Recognition of ribosomal protein bS16 by an antibody Fv

The surface covered by this antibody Fv ran across several β-strands of small ribosomal subunit protein bS16 from Syntrophomonas wolfei subsp. wolfei, taking in the adjoining loops and one face of a helix. It presented aromatic and aliphatic side chains among basic and acidic ones. All structures described here were predicted, and every shift in binding was a computed assessment of those structures rather than a measurement.

Target sequence: MATRIRLRRMGAKKSPFYRLVVADSRYPRDGRFIEELGYYNPSTTPATVKIDEEKALKWLASGAKPSDTARSLLQKQGIMARFAEIRK

Starting Fv: VH: EVQLQESGPSLVKPSQTLSLTCSVTGDSVGYQHWNWIRKFPGNKLEYMGYILIKGFDYYNPSLESRISITRDTSKNQYYLQLNSVTTEDTATYFCARIDYQWTIDYWGQGTTLTVSS VL: QAVVTQESALTTSPGETVTLTCRSSTGEEIRYYKVNWVQEKPDHLFTGLIGGTDERAPGVPARFSGSLIGDKAALTITGAQTEDEAIYFCALRQTSPYVFGGGTKLTVL

Modelled complex:
């Protein structure tokens, strides 16, 4: 099963936020996902970010592939650097 | 129709390990989220943890040092192990499914465990 | 850790609309949580009602609906029936395991 880490847009049209999720890329899209890793609201000052680092690292180690935008968020949180250290 | 049934002892002594089995029909324990939840005397529910695809497990931090959730897909069962129990672990234990839409949709009937000398 | 607060008890009558609420102690916006509502009837009979904050589980009567109202999650029963007498729990989740509220005992007289 191919898994992806994605940002999913949530909230109202004028007040969106994002959930960071793990989803199966092989099944038809129907709004479901496997796991939630956190959320991100870029519209607050400072931006609101909450990510479960241990969960994110477990999914990355299993081969889950982050999208470019998810990777950027994980990098800003230091998670990608820590993942690189674990892999050595 | 998905059905879950807990089985295991009704009495365990302090310091021992509690082991419970959830037998599942109508779905595969290899998919979805398979959970353990307990209800204490006084109507307090506590979420204990889950197991899902690829054998990923996740536990309530309050239990992390004592809890293990495992599964056997060939028997379509999943298991709770709780080490070093005390009288505070006396509760009714439920297995439950969380679907990919994040609904706690199917519950077992519960099994009551007493921890006593 | 989050404390999830619910009304301890509510009384309604058949045909009336009743709203149960659920809030977190953390100060985070309620919309960041995923909210579940479950019903407990006598002898530990649990049934999932609402997941994902507002999605009814299959087979759940349309009179049950989930929503967000201000800083709270809400379960609304539109046209309560006598068989709706039960204990209702909410559970909140974001990145960590679900935290259950203390439950609301709904009486339908």
């Amino acid at each position: 099963m191919a898994t992806r880490i994605r940002l999913r847009r949530m909230g109202a049209k004028k007040s969106p936020f994002y959930r960071l999720v793990v989803a199966d890329s092989r099944y038809p899209r129907d709004g479901r996902f496997i796991e939630e890793l956190g959320y991100y609201n870029p519209s607050t000052t400072p931006a609101t970010v909450k990510i479960d680092e241990e969960k994110a690292l477990k999914w990355l180690a299993s081969g889950a592939k982050p999208s470019d935008t998810a990777r950027s968020l994980l990098q800003k949180q230091g998670i990608m650097a820590r993942f690189a250290e674990i892999r050595k | 129709e998905v059905q879950l049934q807990e089985s295991g002892p009704s009495l365990v002594k302090p310091s021992q390990t509690l082991s419970l089995t959830c037998s599942v029909t109508g779905d595969s324990v290899g998919y979805q989220h398979w959970n353990w939840i307990r209800k204490f005397p006084g109507n307090k529910l506590e979420y204990m943890g889950y197991i899902l695809i690829k054998g990923f497990d996740y536990y309530n931090p309050s239990l992390e040092s004592r809890i293990s959730i495992t599964r056997d897909t060939s028997k379509n069962q999943y298991y709770l192990q709780l080490n070093s129990v005390t009288t505070e672990d006396t509760a009714t234990y439920f297995c439950a499914r969380i679907d990919y839409q994040w609904t706690i949709d199917y519950w077992g009937q519960g099994t009551t465990l007493t921890v006593s000398s | 850790q989050a404390v999830v607060t619910q009304e301890s008890a509510l009384t309604t009558s058949p045909g009336e609309t009743v709203t149960l609420t659920c809030r977190s102690s953390t100060g985070e916006e309620i919309r960041y949580y995923k909210v579940n509502w479950v019903q407990e009837k006598p002898d530990h009979l649990f049934t999932g009602l609402i997941g994902g904050t507002d999605e009814r589980a299959p087979g759940v009567p349309a009179r049950f609906s989930g929503s967000l109202i201000g800083d709270k999650a809400a379960l609304t029963i539109t046209g309560a029936q006598t068989e709706d007498e039960a204990i209702y729990f909410c559970a909140l989740r974001q990145t960590s395991p679900y935290v259950f509220g203390g439950g609301t005992k709904l009486t339908v007289l």

Residues were numbered sequentially along each chain, without an antibody numbering scheme. In the starting model, heavy-chain CDR-H2 lay against the target helix bearing K55, K58, W59 and S62, while CDR-H3 covered target R32 through E35. Light-chain CDR-L1 met target F17, R19, Y39 and N41, and CDR-L3 reached target E35, E36, K50 and K55. Each round altered the best design so far, called the parent, and was judged against it.

Round 1 made the change heavy-chain Y100N, replacing a CDR-H3 tyrosine that rested against target R32 and I34. It was predicted to be neutral, and the parent was kept. The asparagine only grazed target R32, and light-chain K34 lost contact with target F33. Since the packing could be given up at no evident cost, the aromatic ring probably contributed little on balance.

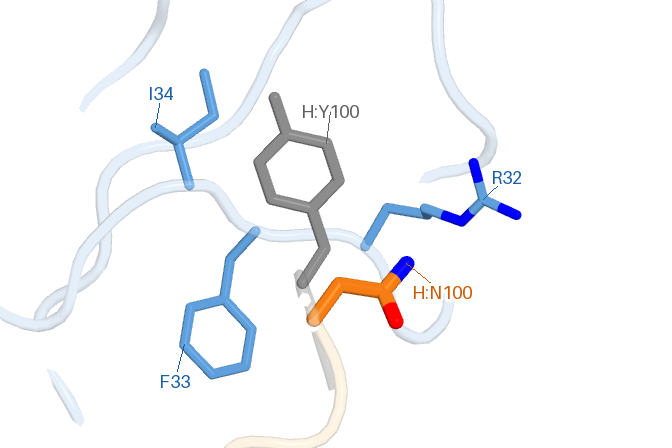
Heavy-chain Y100N, with the old side chain in gray, the new one in orange, and target R32, F33 and I34 in blue. In every panel, a dashed line is a polar contact in that particular model; some don't hold up in repeat predictions, and the text doesn't count them.

In round 2, heavy-chain F56W enlarged a CDR-H2 phenylalanine that lay on K58, W59 and S62 of the target helix. The calculation disfavored it. Of those partners, the tryptophan kept only W59. Heavy-chain L52 gained contact with target I34, while heavy-chain Y100 lost it. The bulkier indole apparently could not settle along the helix as the phenyl ring had.

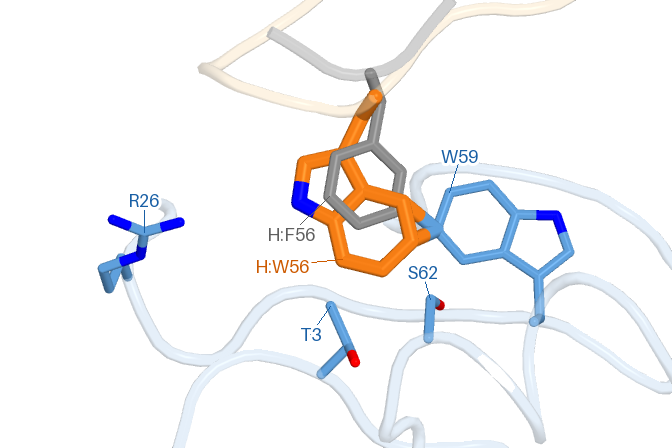
Heavy-chain F56W near target T3, R26, W59 and S62, with the old binder superimposed on the new pose.

Round 3 tried heavy-chain F56Y, adding a hydroxyl to the same ring on target K58, W59 and S62. The predicted effect was negative. The tyrosine stayed against target W59 and S62 and hydrogen-bonded to the serine's side chain and backbone, but it left target K58. Both larger rings had lost that contact, suggesting that a snug fit on the helix was worth more than added hydrogen bonds, which must compete with water.

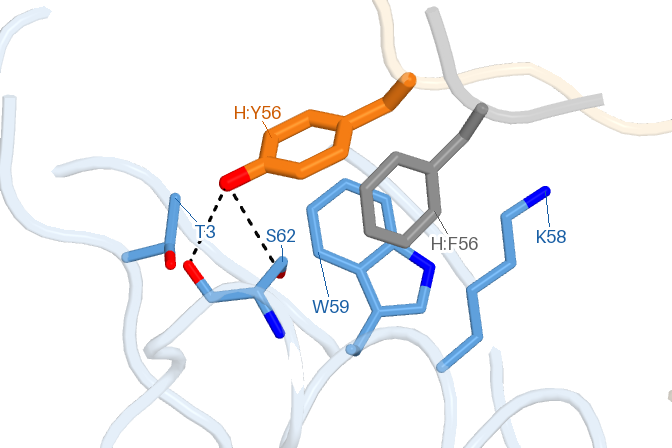
Heavy-chain F56Y beside target T3, K58, W59 and S62.

Round 4 combined heavy-chain I53L/light-chain Y33R. The isoleucine, in CDR-H2, sat among target M1, I34 and W59, and the tyrosine, in CDR-L1, hydrogen-bonded through its backbone to target R19. The pair was expected to reduce affinity greatly. The variant could not be placed reliably on the target, so its contacts were unknown. Altered branching in a hydrophobic cluster or a new positive charge near target R19 could each have been responsible.

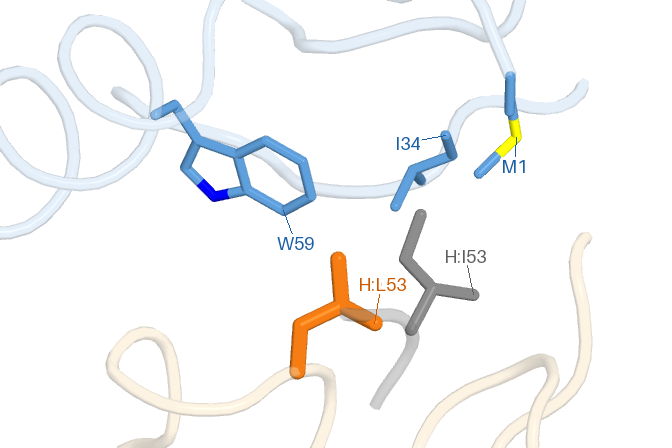
Heavy-chain I53L with target M1, I34 and W59, the variant overlaid on the parent's pose.

Heavy-chain D57T, in round 5, replaced a CDR-H2 aspartate that held target K58 through both a salt bridge and a backbone hydrogen bond. The change was predicted to be beneficial, and the variant became the parent. Threonine gave up the salt bridge but kept the backbone bond. Nearby, heavy-chain Y50 gained packing against target E35 and a hydrogen bond to target K55, and heavy-chain K54 came to rest on target W59. The β-branched residue may have helped seat the loop, outweighing the lost ion pair.

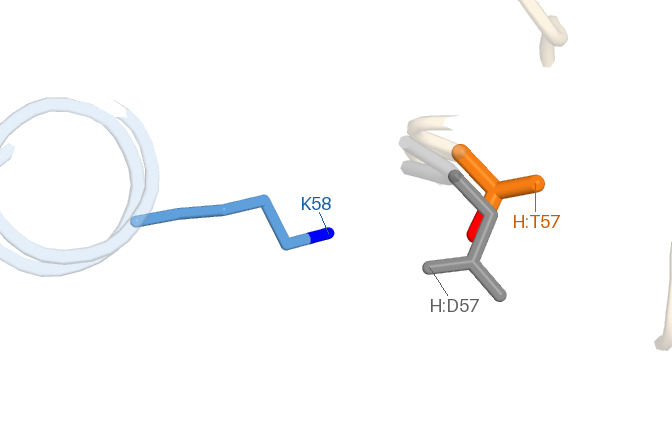
Heavy-chain D57T next to target K58.

Round 6 introduced light-chain Y32K. This CDR-L1 tyrosine lay against target F17, Y39 and N41, hydrogen-bonded to that asparagine, and engaged target R19 through its backbone. The calculation strongly disfavored the change, and no dependable binding geometry emerged. A flexible cation was probably a poor substitute for a flat ring on an aromatic patch bordered by arginine.

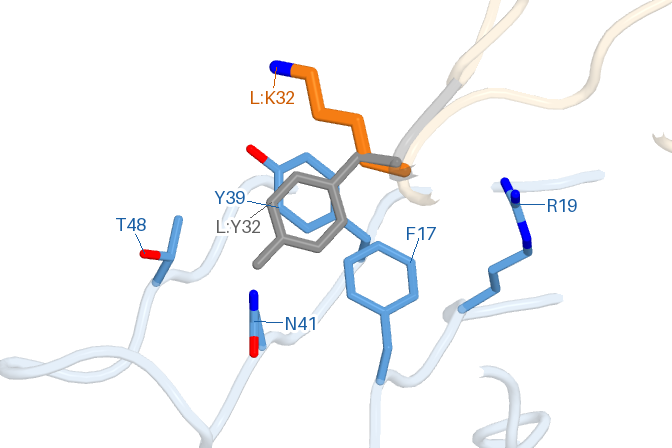
Light-chain Y32K among target F17, R19, Y39 and N41.

In round 7, heavy-chain L52N/Y100L replaced a CDR-H2 leucine that touched target W59 and the CDR-H3 tyrosine, which in this parent lay on target F33 and I34. The pair was expected to enhance affinity, and both changes were carried forward. Heavy-chain N52 only brushed target E35 and W59, whereas heavy-chain L100 fitted against target Y27 and R32 and made a backbone-to-backbone hydrogen bond with target F33. Packing also appeared between heavy-chain Y58 and target E35, and between light-chain E28 and target Y39, although some polar contacts disappeared, including that of heavy-chain T57 with target K58. A closer fit of CDR-H3 was a plausible reason, but neither change was tested alone.

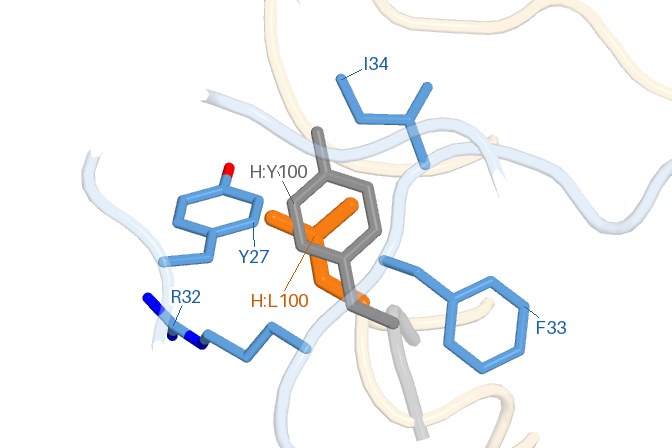
Heavy-chain Y100L with target Y27, R32, F33 and I34.

Round 8 examined light-chain Y33H, at the tyrosine whose steady contact was a backbone hydrogen bond to target R19. It was predicted to be deleterious. Histidine also hydrogen-bonded to that arginine, but light-chain E28 parted from target Y39 and heavy-chain W102 from target E35. The local contacts did not explain the result, though the tyrosine may have supported the shape of its loop.

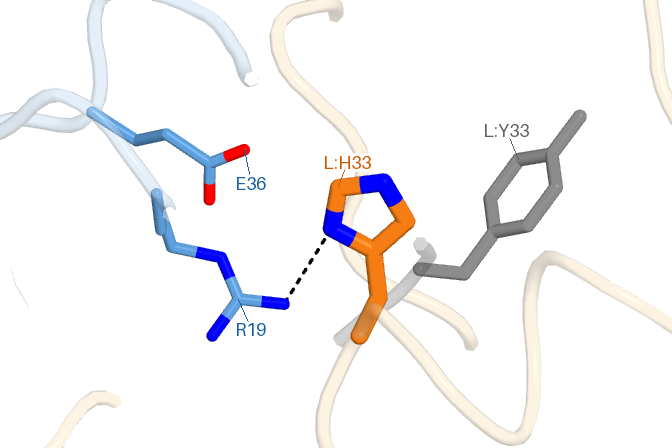
Light-chain Y33H near target R19 and E36.

Light-chain Y32H followed in round 9, where the parent's tyrosine lay on target F17 and Y39 and hydrogen-bonded to target N41. The predicted effect was negative. Histidine retained target F17 and made a backbone hydrogen bond to target R19, but no longer engaged target Y39 or N41. The smaller ring seemed too short to span the patch.

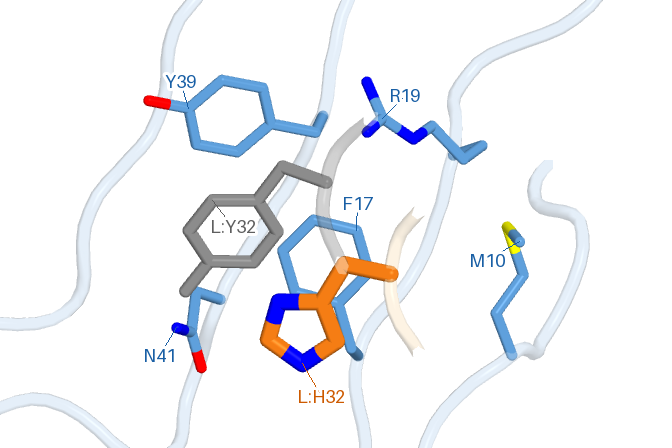
Light-chain Y32H with target M10, F17, R19, Y39 and N41.

Round 10 made light-chain S96Q at a CDR-L3 serine that had no lasting contact with the target. The change was predicted to be neutral and was not retained. Glutamine reached target D52 with a hydrogen bond, and light-chain R93 formed a salt bridge with target E35. The cost of ordering and desolvating a long polar side chain may have cancelled these gains.

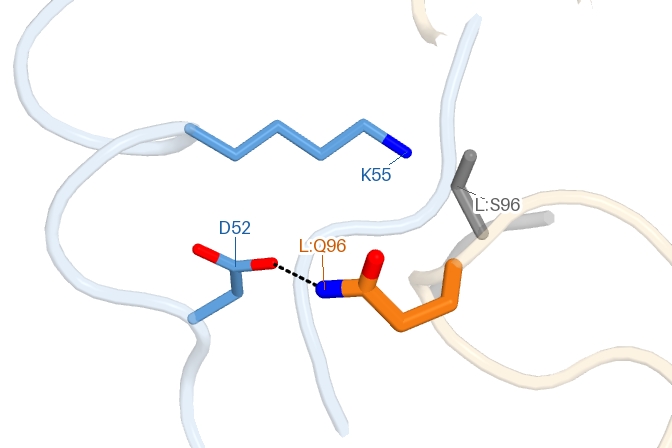
Light-chain S96Q beside target D52 and K55.

Round 11 paired heavy-chain Y58S/W102Q. The CDR-H2 tyrosine lay against target E35 and K55 and hydrogen-bonded to target W59, while the CDR-H3 tryptophan covered target F33 and E35 and bonded to the F33 backbone. Together the changes were expected to reduce affinity. Serine kept only a glancing contact with target K55, and glutamine preserved the interactions with target F33 but not E35. Loss of aromatic surface around that glutamate was a likely cause, though the share of each change was unresolved.

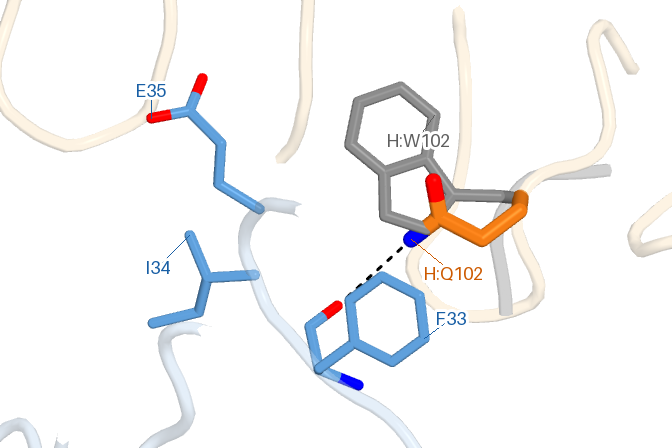
Heavy-chain W102Q with target F33, I34 and E35.

In round 12, heavy-chain F56Q/light-chain Y33K replaced the phenylalanine on target K58, W59 and S62 and the tyrosine whose backbone engaged target R19. The predicted effect was strongly negative. Glutamine touched and hydrogen-bonded to target W59 but left the rest of the helix, and lysine scarcely reached target R19. Other single changes at both positions had already been disfavored, so reduced helix coverage and a cation near the arginine may both have contributed.

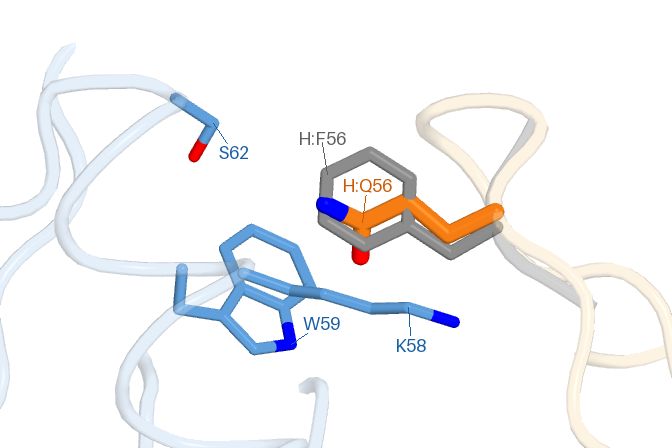
Heavy-chain F56Q beside target K58, W59 and S62.

Round 13 made light-chain E28K/Y33A within CDR-L1. The glutamate had formed a salt bridge with target K50 and a hydrogen bond with target Y39, lying against both, and the tyrosine had its backbone bond to target R19. The pair was predicted to be highly deleterious. Lysine found no stable partner, alanine made only marginal contact with target R19, and light-chain R31 lost its hold on target F17 and the S15 backbone. Charge reversal opposite target K50 was a reasonable explanation, but could not be separated from removal of the tyrosine.

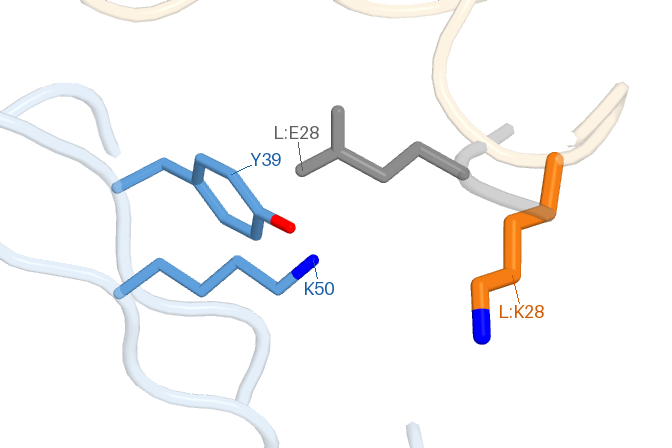
Light-chain E28K with target Y39 and K50.

Heavy-chain N52Y/light-chain Y33M, in round 14, changed an asparagine that lightly touched target E35 and W59, along with the same tyrosine at target R19. A large reduction in affinity was expected. The model gave no trustworthy arrangement of the complex. A bulky ring might have crowded CDR-H2, or methionine might have unsettled CDR-L1, but there were no contacts to distinguish these possibilities.

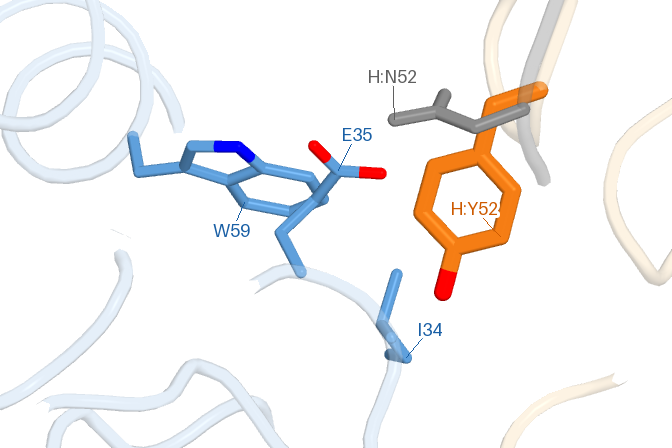
Heavy-chain N52Y near target I34, E35 and W59, the variant overlaid on the parent's pose.

Round 15 tested light-chain Y32F, removing only the hydroxyl from the tyrosine that lay on target F17 and Y39 and bonded to target N41. This was disfavored by the calculation. Like histidine, phenylalanine kept target F17 and made a backbone bond to target R19, but lost target Y39 and N41. Light-chain E28 also separated from target Y39. Read alongside the lysine and histidine variants, this suggested that the hydroxyl anchored the ring across the patch.

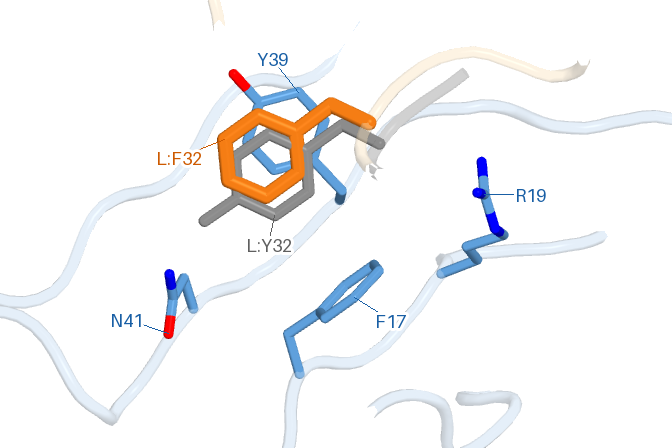
Light-chain Y32F among target F17, R19, Y39 and N41.

In round 16, heavy-chain Y50W replaced a CDR-H2 tyrosine that both hydrogen-bonded to target E35 and lay against it. The change was expected to reduce affinity. Tryptophan hardly met the glutamate, although light-chain R93 gained a salt bridge to it and heavy-chain W102 gained contact with target I34. The indole probably could not place a hydrogen-bond donor where the phenol had.

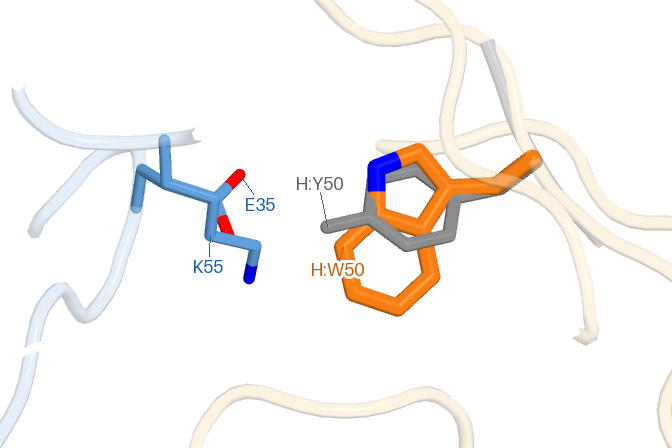
Heavy-chain Y50W beside target E35 and K55.

Round 17 introduced light-chain K34S at a CDR-L1 lysine that touched target F33 and lay close to target R8 and R19. The calculation favored the change, and the variant became the parent. Serine only skimmed target R19. Light-chain R93 formed a salt bridge with target E36 and no longer sat near target K55, while light-chain Q94 lost contact with target Y39. Because serine added almost no contact of its own, relief of repulsion between positive charges was the likeliest reason.

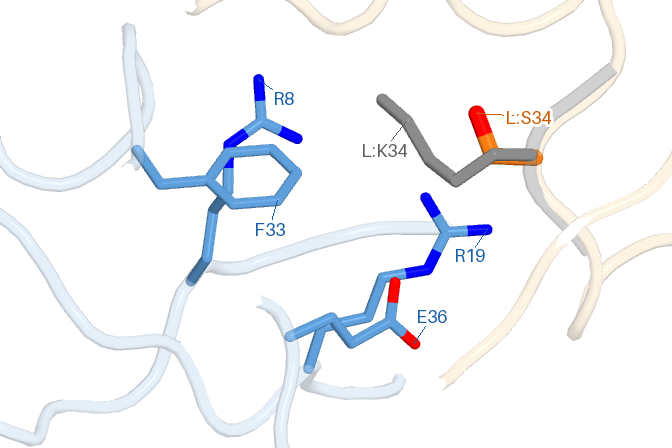
Light-chain K34S with target R8, R19, F33 and E36.

Round 18 made heavy-chain Y58I, at the tyrosine that rested on target E35 and K55 and hydrogen-bonded to target W59. It was predicted to be deleterious, and the parent stood. Isoleucine retained only target K55, and heavy-chain W102 also lost contact with target E35. As with the earlier serine, a shorter side chain seemed unable to bridge the target's strand and helix.

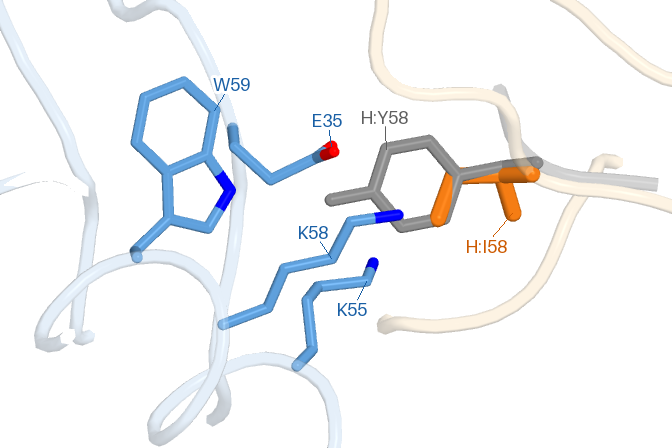
Heavy-chain Y58I near target E35, K55, K58 and W59.

The best design overall was that of round 17, carrying heavy-chain L52N/D57T/Y100L and light-chain K34S. The calculation strongly favored it over the starting Fv, and its interface was predicted with confidence. In that model, heavy-chain N52 hydrogen-bonded to target E35.

Final Fv: VH: EVQLQESGPSLVKPSQTLSLTCSVTGDSVGYQHWNWIRKFPGNKLEYMGYINIKGFTYYNPSLESRISITRDTSKNQYYLQLNSVTTEDTATYFCARIDLQWTIDYWGQGTTLTVSS VL: QAVVTQESALTTSPGETVTLTCRSSTGEEIRYYSVNWVQEKPDHLFTGLIGGTDERAPGVPARFSGSLIGDKAALTITGAQTEDEAIYFCALRQTSPYVFGGGTKLTVL

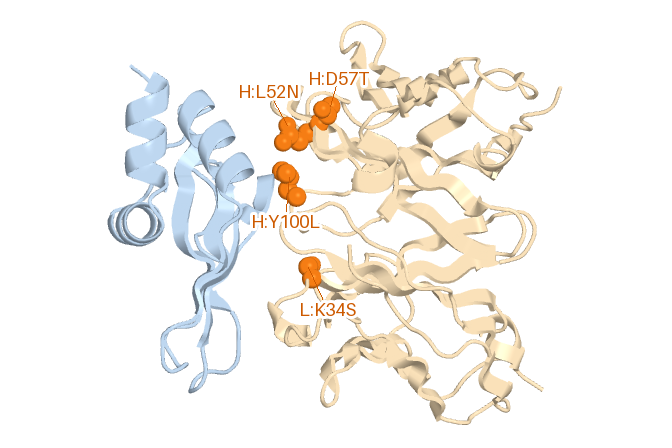
The whole final complex, with the target in pale blue, the Fv in pale orange, and side chains that differ from the start as orange spheres.

Taken together, the predictions favored an interface carried by closely fitted aromatic residues. These were phenylalanine at heavy-chain 56 on target K58, W59 and S62, tyrosines at heavy-chain 50 and 58 around target E35, and tyrosine at light-chain 32 across target F17, Y39 and N41. Tyrosine was also preferred at light-chain 33, for reasons its contacts left unclear. Heavy-chain I53 near target M1 and I34, heavy-chain W102 on target F33, and the acidic light-chain E28 opposite target K50 appeared worth keeping, although each was changed only as part of a pair.

Around these positions, the calculation favored threonine at heavy-chain 57, asparagine at heavy-chain 52 together with leucine at 100, and a small uncharged residue at light-chain 34, facing target R8 and R19. The predictions argued against placing lysine or arginine at the tested CDR-L1 positions near the target's basic residues, against resizing the fitted rings even conservatively, and against counting on an added hydrogen bond alone to improve the design.